Mutating a nanobody against a bacterial DUF2218 protein

The starting design was a 121-residue nanobody, set against a mostly helical face of a bacterial DUF2218 domain-containing protein. Every structure and binding effect described here was computed, and none was measured.

Target sequence: MTLLAAHARVATPTPERYVTRLCKHFAHKVEVERDEGHGRIAFPFGTCTLDAEPDTLVMRVEGDDAEAVSRLEDVVTRHLHGFVPAGESLAVTWTAA

Starting nanobody: QVQLVETGGGSVQAGDSLTLSCAASERSINDLVLGWYRQVPGKEREPVAALDGSLGITNYADSVEGRFTISRDNAKNTMYLRMSSLKPEDTAVYYCAAKDDESDSDDYDYWGQGTQVTVSS

Here is the predicted structure of the unmutated complex.
């Protein structure tokens, strides 16, 4: 059994904001570890790590199979899009690792 | 916009089982947090159980844990509450409620009309 992974690099002037919003949202549902500009969210079906780099939000997911990775990508992307302010948009493209 | 329709209520005797259904329309339950609430006349609605549709996480009030179980059927876009070992104190109007899974609010935005459950001694 091998962990599968994917990542997305999301162009944004406020990557730290999104790390914070995603981590705060999930912290009352699942285990979340957070440092400045970094977060790790332990979902029931895998993990997501978030890193704020200059002008970039980096999101990484790991799961036990393709279905788990697909679920992680979907959950993280939908929540990210829900936090985007009116009049803005973020392009999210996941790449297998 | 989410419409919720509860079915399955009725009158039963103590010790019986009953299954409630909450059918959702317009939105996939995989994108919602759903809850079951109940209300006895003259009292506030109280939470019974909840399902985070995107995460698959369930939780239950202490008074029903071990007796009530949430399940779902994604093809029918329906959440269920199986109530076992029913007691007269479970008598109430049961409501299905929903909110967006990305919502930070404790409040539910969409409510069904309720279904009566009556448990006789």
């Amino acid at each position: 059994m091998t962990l599968l992974a994917a990542h997305a690099r999301v162009a944004t002037p406020t990557p730290e904001r999104y790390v914070t919003r995603l981590c705060k949202h999930f912290a009352h549902k699942v285990e979340v570890e957070r440092d400045e500009g970094h977060g790790r969210i332990a979902f029931p079906f895998g993990t997501c790590t978030l890193d704020a780099e200059p002008d970039t939000l980096v999101m990484r997911v790991e799961g036990d199979d393709a279905e788990a990775v697909s679920r992680l990508e979907d959950v993280v992307t939908r929540h990210l899009h829900g936090f985007v302010p009116a009049g803005e948009s973020l392009a999210v493209t996941w790449t297998a690792a | 916009q989410v419409q919720l329709v509860e079915t399955g209520g009725g009158s039963v005797q103590a010790g019986d089982s009953l299954t409630l259904s909450c059918a959702a329309s317009e939105r996939s339950i995989n994108d919602l947090v759903l809850g079951w609430y109940r209300q006895v006349p003259g009292k506030e609605r109280e939470p019974v159980a909840a399902l985070d549709g995107s995460l698959g996480i369930t939780n239950y009030a202490d008074s029903v844990e071990g007796r009530f179980t949430i399940s779902r059927d994604n093809a029918k876009n329906t959440m269920y509450l199986r109530m076992s070992s029913l007691k007269p104190e479970d008598t109430a109007v049961y409501y299905c409620a929903a909110k967006d899974d990305e919502s930070d609010s404790d409040d539910y935005d969409y409510w069904g009309q309720g279904t009566q459950v009556t448990v006789s001694s």

Numbering runs sequentially along each chain and follows no antibody scheme. In the binder's CDR1, D31 formed a salt bridge with target R78, close to the like charge of target D74. In CDR2, D52 paired with target K29, L55 lay against target K29, F43 and F45, and I57 rested on the target's loop residue P44. In CDR3, D101 and E102 sat by target H25 and H79, with D101 also pairing with R78, while D104 reached target R21 and H25. This design was the first reference, the best so far against which a mutant was compared.

The first mutation, D101->L, replaced a CDR3 aspartate that had the salt bridge to R78 and backbone hydrogen bonds to target H25, K29 and H79. Predicted binding was weaker. Leucine kept the H25 bond and still leaned on H79, but the other links disappeared. New contacts elsewhere apparently did not make up for losing the charge beside R78.

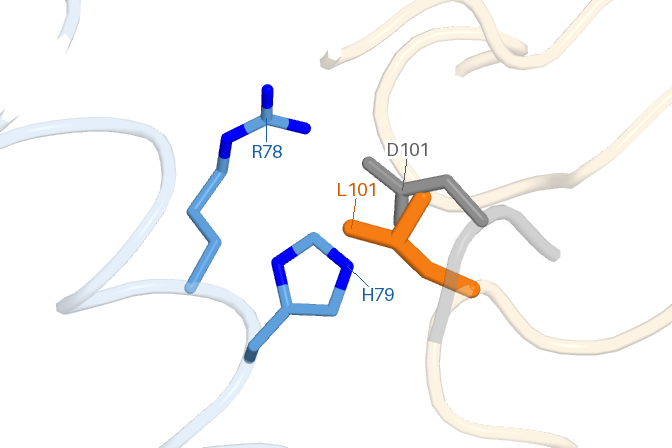
D101->L beside target R78 and H79, with the old side chain in gray, the new one in orange and target residues in blue. Here and below, any dashes link polar atoms that lie close in one sampled model; only those that persist from model to model count as bonds in the text.

D31->E lengthened the CDR1 acid that paired with R78 and lay near D74. By the model, this mutant was more likely to bind, and it became the reference. Glutamate still lay against R78 and, although the salt bridge was gone, no longer sat close to D74. Relief from that repulsion may explain the gain.

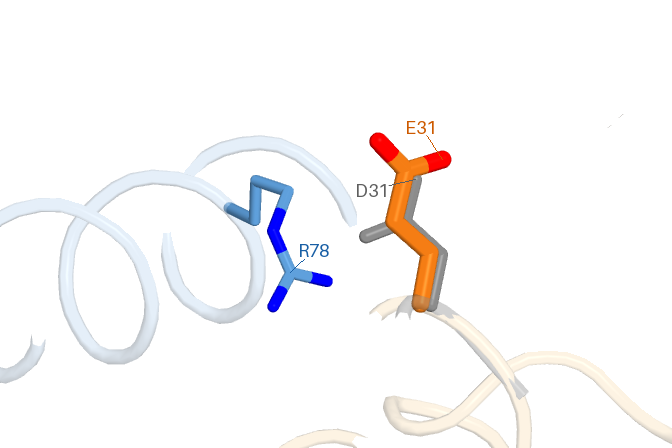
D31->E with target R78.

S103->H changed a CDR3 serine that only grazed target H25. The model judged binding less likely. Histidine made no more contact than serine had, and binder E102 lost its contact with target G82, so the larger ring may have disturbed the loop.

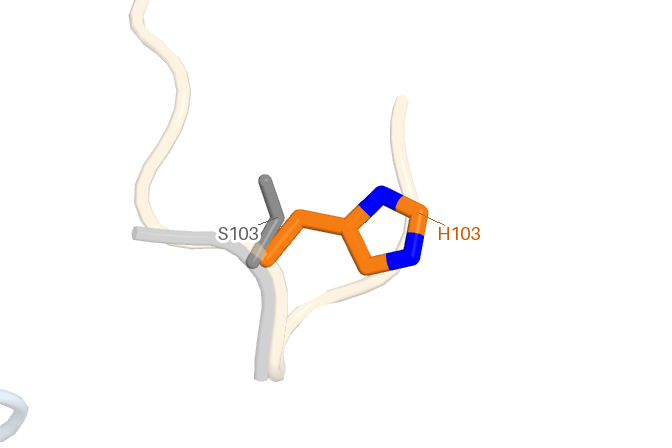
S103->H, with no target residue near enough to be drawn.

D104->Y put an aromatic ring in place of the CDR3 acid that formed a salt bridge with target R21 and a hydrogen bond with H25. Predicted binding fell sharply. Tyrosine settled against target F83, but both polar links were lost, as were binder D101's backbone bonds to H25 and K29. A nonpolar contact seemed a poor exchange for the charge pair.

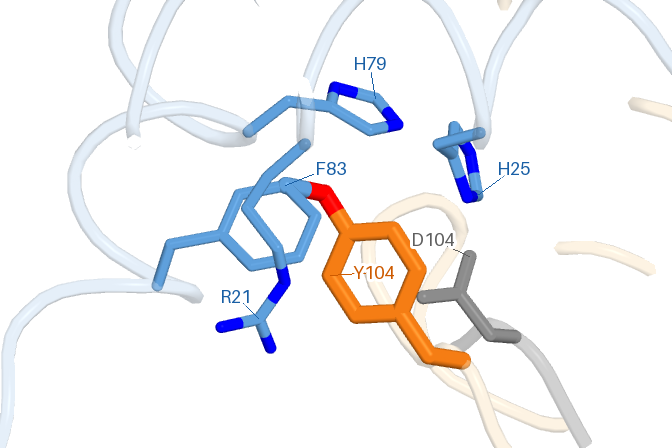
D104->Y among target R21, H25, H79 and F83.

D104->T offered R21 and H25 a small, neutral, polar side chain instead of the aspartate. This mutant was far less likely to bind, by the model. Threonine hardly reached either residue, which suggested that tyrosine's bulk had not been the whole problem and that the acid itself mattered.

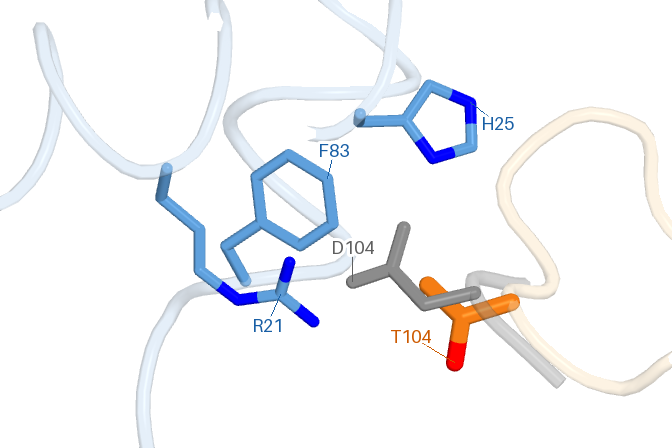
D104->T with target R21, H25 and F83.

In CDR2, G56->K added a long, positive side chain where glycine had just brushed target R71. Predicted binding was much weaker, and the model could not place the binder with confidence, so there were no reliable contacts to read. Lysine might be repelled by R71, or the loop might need the backbone freedom of glycine.

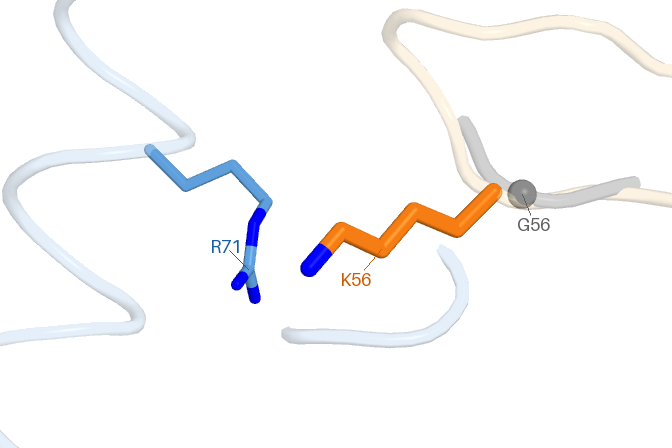
G56->K near target R71.

D104->H exchanged the partner of R21 and H25 for a ring that can make hydrogen bonds. The result was a large drop in predicted binding. Like tyrosine, histidine lay against F83 and preserved neither polar link. Three different replacements now pointed to a need for negative charge here.

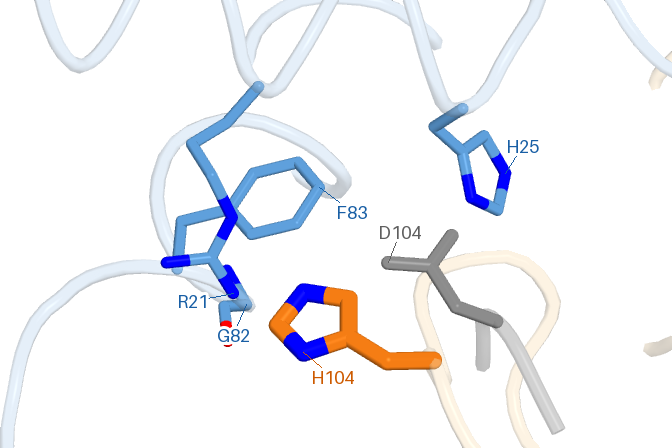
D104->H with target R21, H25, G82 and F83.

D101->A cut the aspartate between R78 and H79 down to a methyl group. The model rated the mutant less likely to bind. Alanine retained the backbone bonds to H25 and K29 but gave up R78 and H79. Backbone bonds do not require a particular side chain, so the loss probably reflected what the carboxylate had supplied.

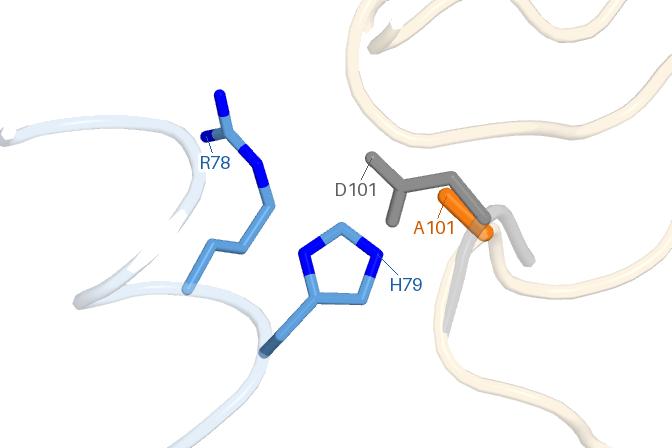
D101->A beside target R78 and H79.

I57->V removed one carbon from the CDR2 residue resting on target P44. Binding was predicted to weaken. Valine scarcely touched the proline, and binder E102 also left G82. Isoleucine's extra reach appeared to be needed to cover the nonpolar proline ring.

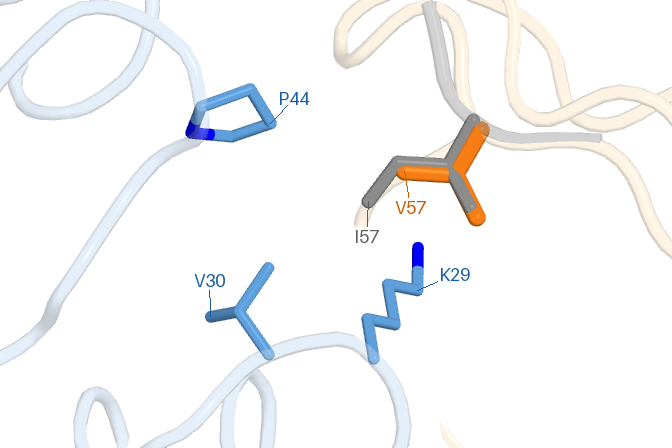
I57->V with target K29, V30 and P44.

S103->G removed the side chain that had skimmed H25. This made binding less likely in the model, even though glycine gained a backbone hydrogen bond to H25. The contacts did not explain the result. With both a larger and a smaller residue faring worse, serine may have been helping to shape the loop.

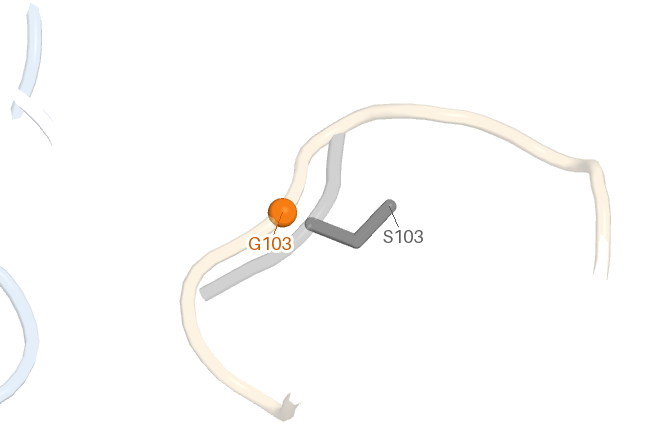
S103->G, with no target residue within drawing distance.

I57->S made the residue on P44 both small and polar. Predicted binding was far weaker, and no trustworthy arrangement of the complex emerged. Together with the valine mutant, this suggested that the more hydrophobic surface was taken from this position, the more it cost.

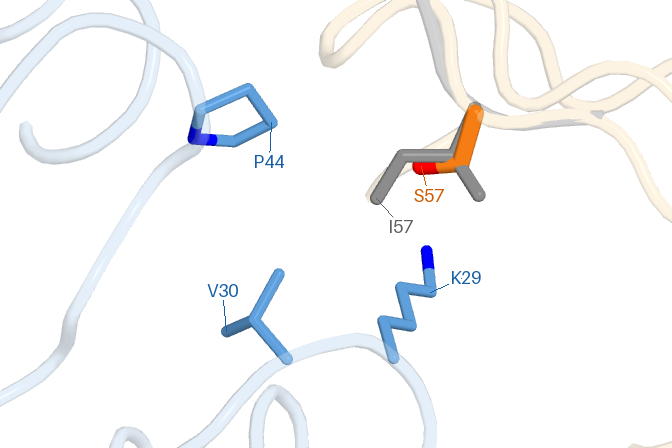
I57->S laid onto the earlier design's pose, with target K29, V30 and P44.

E102->L swapped a CDR3 acid lying against target H79 and G82 for a hydrophobic residue. Predicted binding grew stronger, and the mutant became the reference, carrying E31 and L102. Leucine kept both contacts, added F83 and made a backbone hydrogen bond to H25. Binder D104 gained contact with target H28, while D101 let go of H79. The glutamate had formed no salt bridge in the previous reference, and a patch made of glycine and aromatic rings probably suited leucine better.

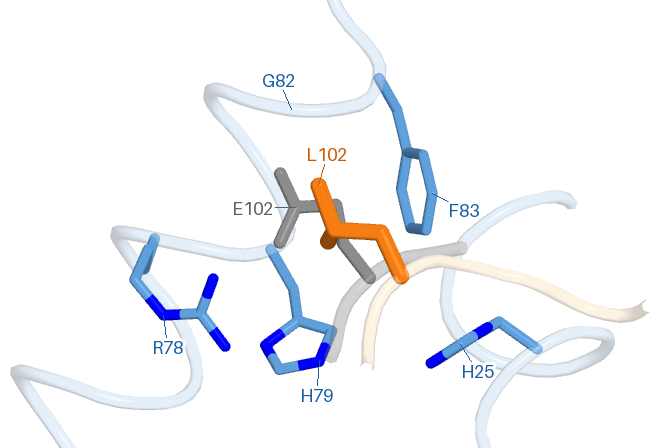
E102->L among target H25, R78, H79, G82 and F83.

D101->E lengthened the neighboring acid, which now had backbone bonds to H25 and K29 and the salt bridge to R78. The model found this mutant more likely to bind, so E101 joined E31 and L102 in the reference. Glutamate preserved all those links and also lay against R78 and H79. Its extra methylene seemed to fill the space without sacrificing the charge.

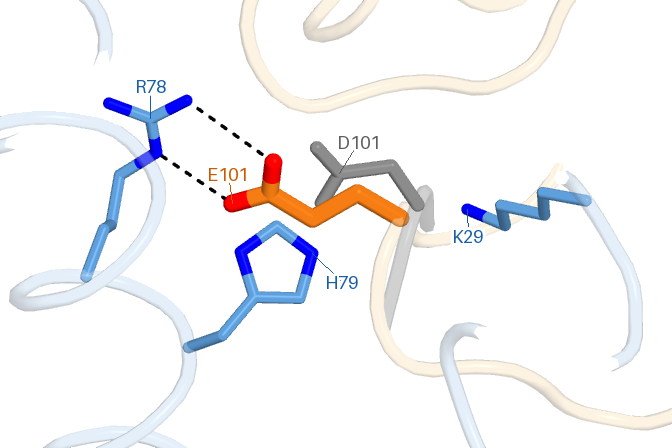
D101->E with target K29, R78 and H79.

E101->W placed a large aromatic side chain where glutamate had paired with R78 and touched H79. Modelled binding weakened greatly. Tryptophan contacted both residues, but the salt bridge and the backbone bond to K29 vanished. Binder E31 also left R78, L55 left F45, and L102 lost its bond to H25. Crowding probably added to the cost of removing the charge.

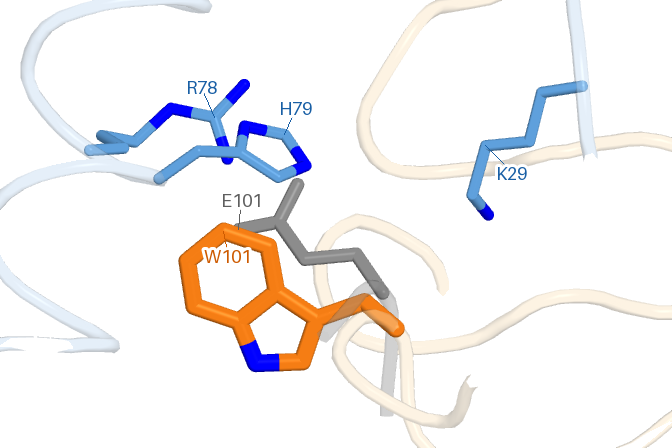
E101->W with target K29, R78 and H79.

E101->S gave the same site by R78 and H79 a short hydroxyl side chain. The mutant came out less likely to bind, by the model. Serine kept the backbone bonds and hydrogen-bonded to R78, and binder D100 picked up a salt bridge with that arginine. Neither apparently matched an acid that could pair with R78 and cover H79 at once.

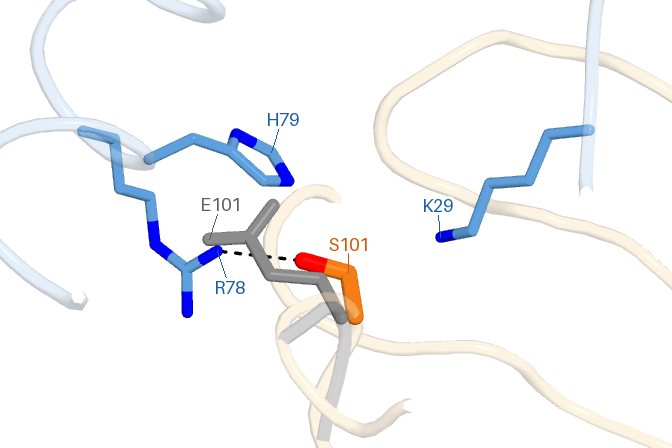
E101->S with target K29, R78 and H79.

L102->V shortened the residue that touched H79, G82 and F83 and bonded through its backbone to H25. Predicted binding was essentially unchanged, and the reference kept leucine. Valine held on to H79 and F83 while losing G82 and the H25 bond. Hydrophobic contact with those rings seemed to matter more than exact length.

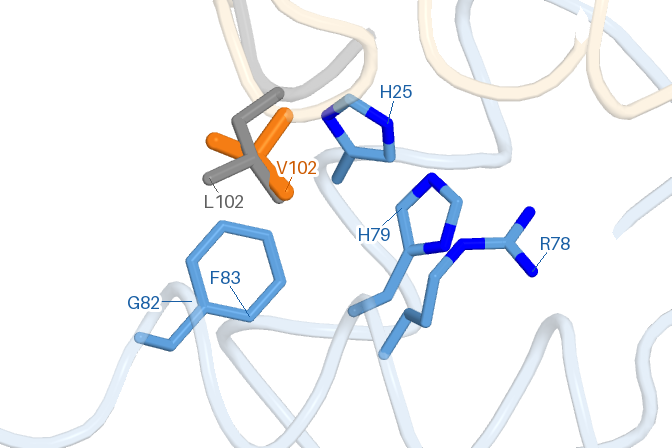
L102->V among target H25, R78, H79, G82 and F83.

S54->V altered a CDR2 serine in only faint contact with target F45, R71, V75, R78 and H79. The prediction was for weaker binding. Valine rested on V75 and made a backbone hydrogen bond to R71, but in CDR3, E101 lost its backbone bond to K29, L102 its bond to H25, and D104 its contact with H28. The branched side chain may have improved the local fit while shifting the binder elsewhere.

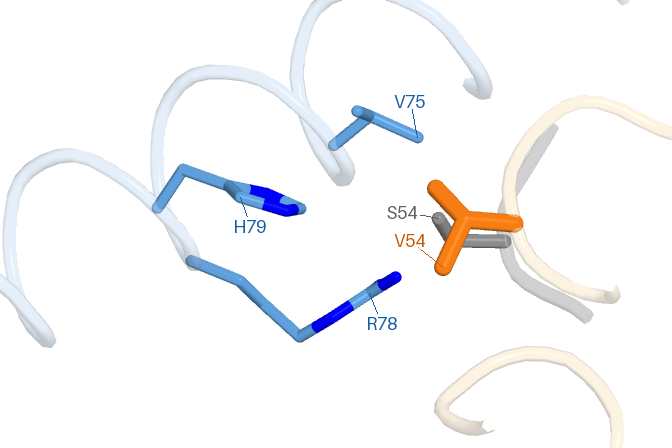
S54->V with target V75, R78 and H79.

D52->S removed the CDR2 acid that formed a salt bridge with target K29. By the model, binding became much less likely. The nanobody adopted a different pose, in which the serine merely grazed target D74. The pairing with K29 therefore seemed to help set the orientation of the whole binder.

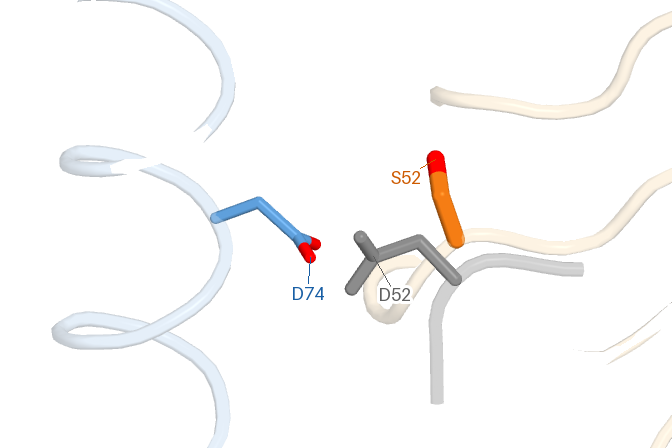
D52->S near target D74, with the old binder laid onto the new pose.

E101->H put an imidazole ring in place of the glutamate against R78 and H79. Predicted binding declined. Histidine kept the backbone bonds, touched H79 and hydrogen-bonded to R78, but it made no salt bridge, and binder E31 lost contact with R78. As with serine, a hydrogen bond seemed unable to replace the charge pair.

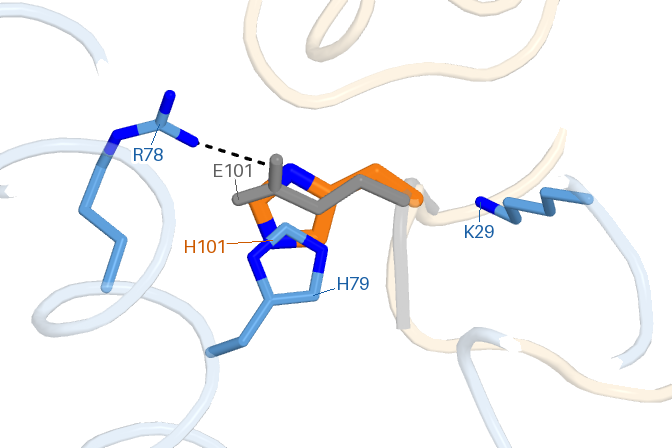
E101->H with target K29, R78 and H79.

The best design overall was D31->E/D101->E/E102->L. It was far more likely to bind than the starting nanobody, by the model, and its interface was predicted with confidence, although binder framework residue R72 sat near the like charge of target R71.

Final nanobody: QVQLVETGGGSVQAGDSLTLSCAASERSINELVLGWYRQVPGKEREPVAALDGSLGITNYADSVEGRFTISRDNAKNTMYLRMSSLKPEDTAVYYCAAKDELSDSDDYDYWGQGTQVTVSS

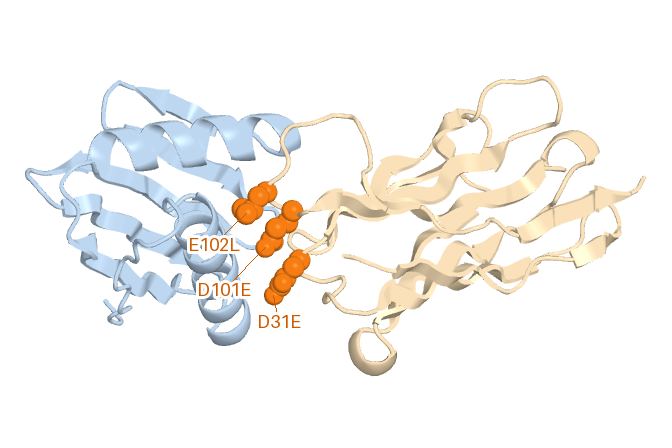
The final complex, with the target in pale blue, the binder in pale orange and the side chains that differ from the start as orange spheres.

For this target, the predictions favor acids placed against its basic side chains: binder D52 at K29, E101 at R78, and D104 at R21 and H25. Every neutral replacement tried at those positions weakened predicted binding, even when it made new contacts. Glutamate is preferred to aspartate at 101, where it also covers H79, and at 31, where it avoids close approach to target D74.

Around these charge pairs, the predictions favor hydrophobic side chains: leucine or valine at binder position 102 against target H79 and F83, and isoleucine at 57 on P44. Binder L55 lies against target F26, K29, F43 and F45 in the final design, but it was never varied. The models argue against shrinking I57, putting lysine at 56 near target R71, or using tryptophan at 101. They also favor keeping S54 and S103, which hardly touched the target but did better than the replacements tried.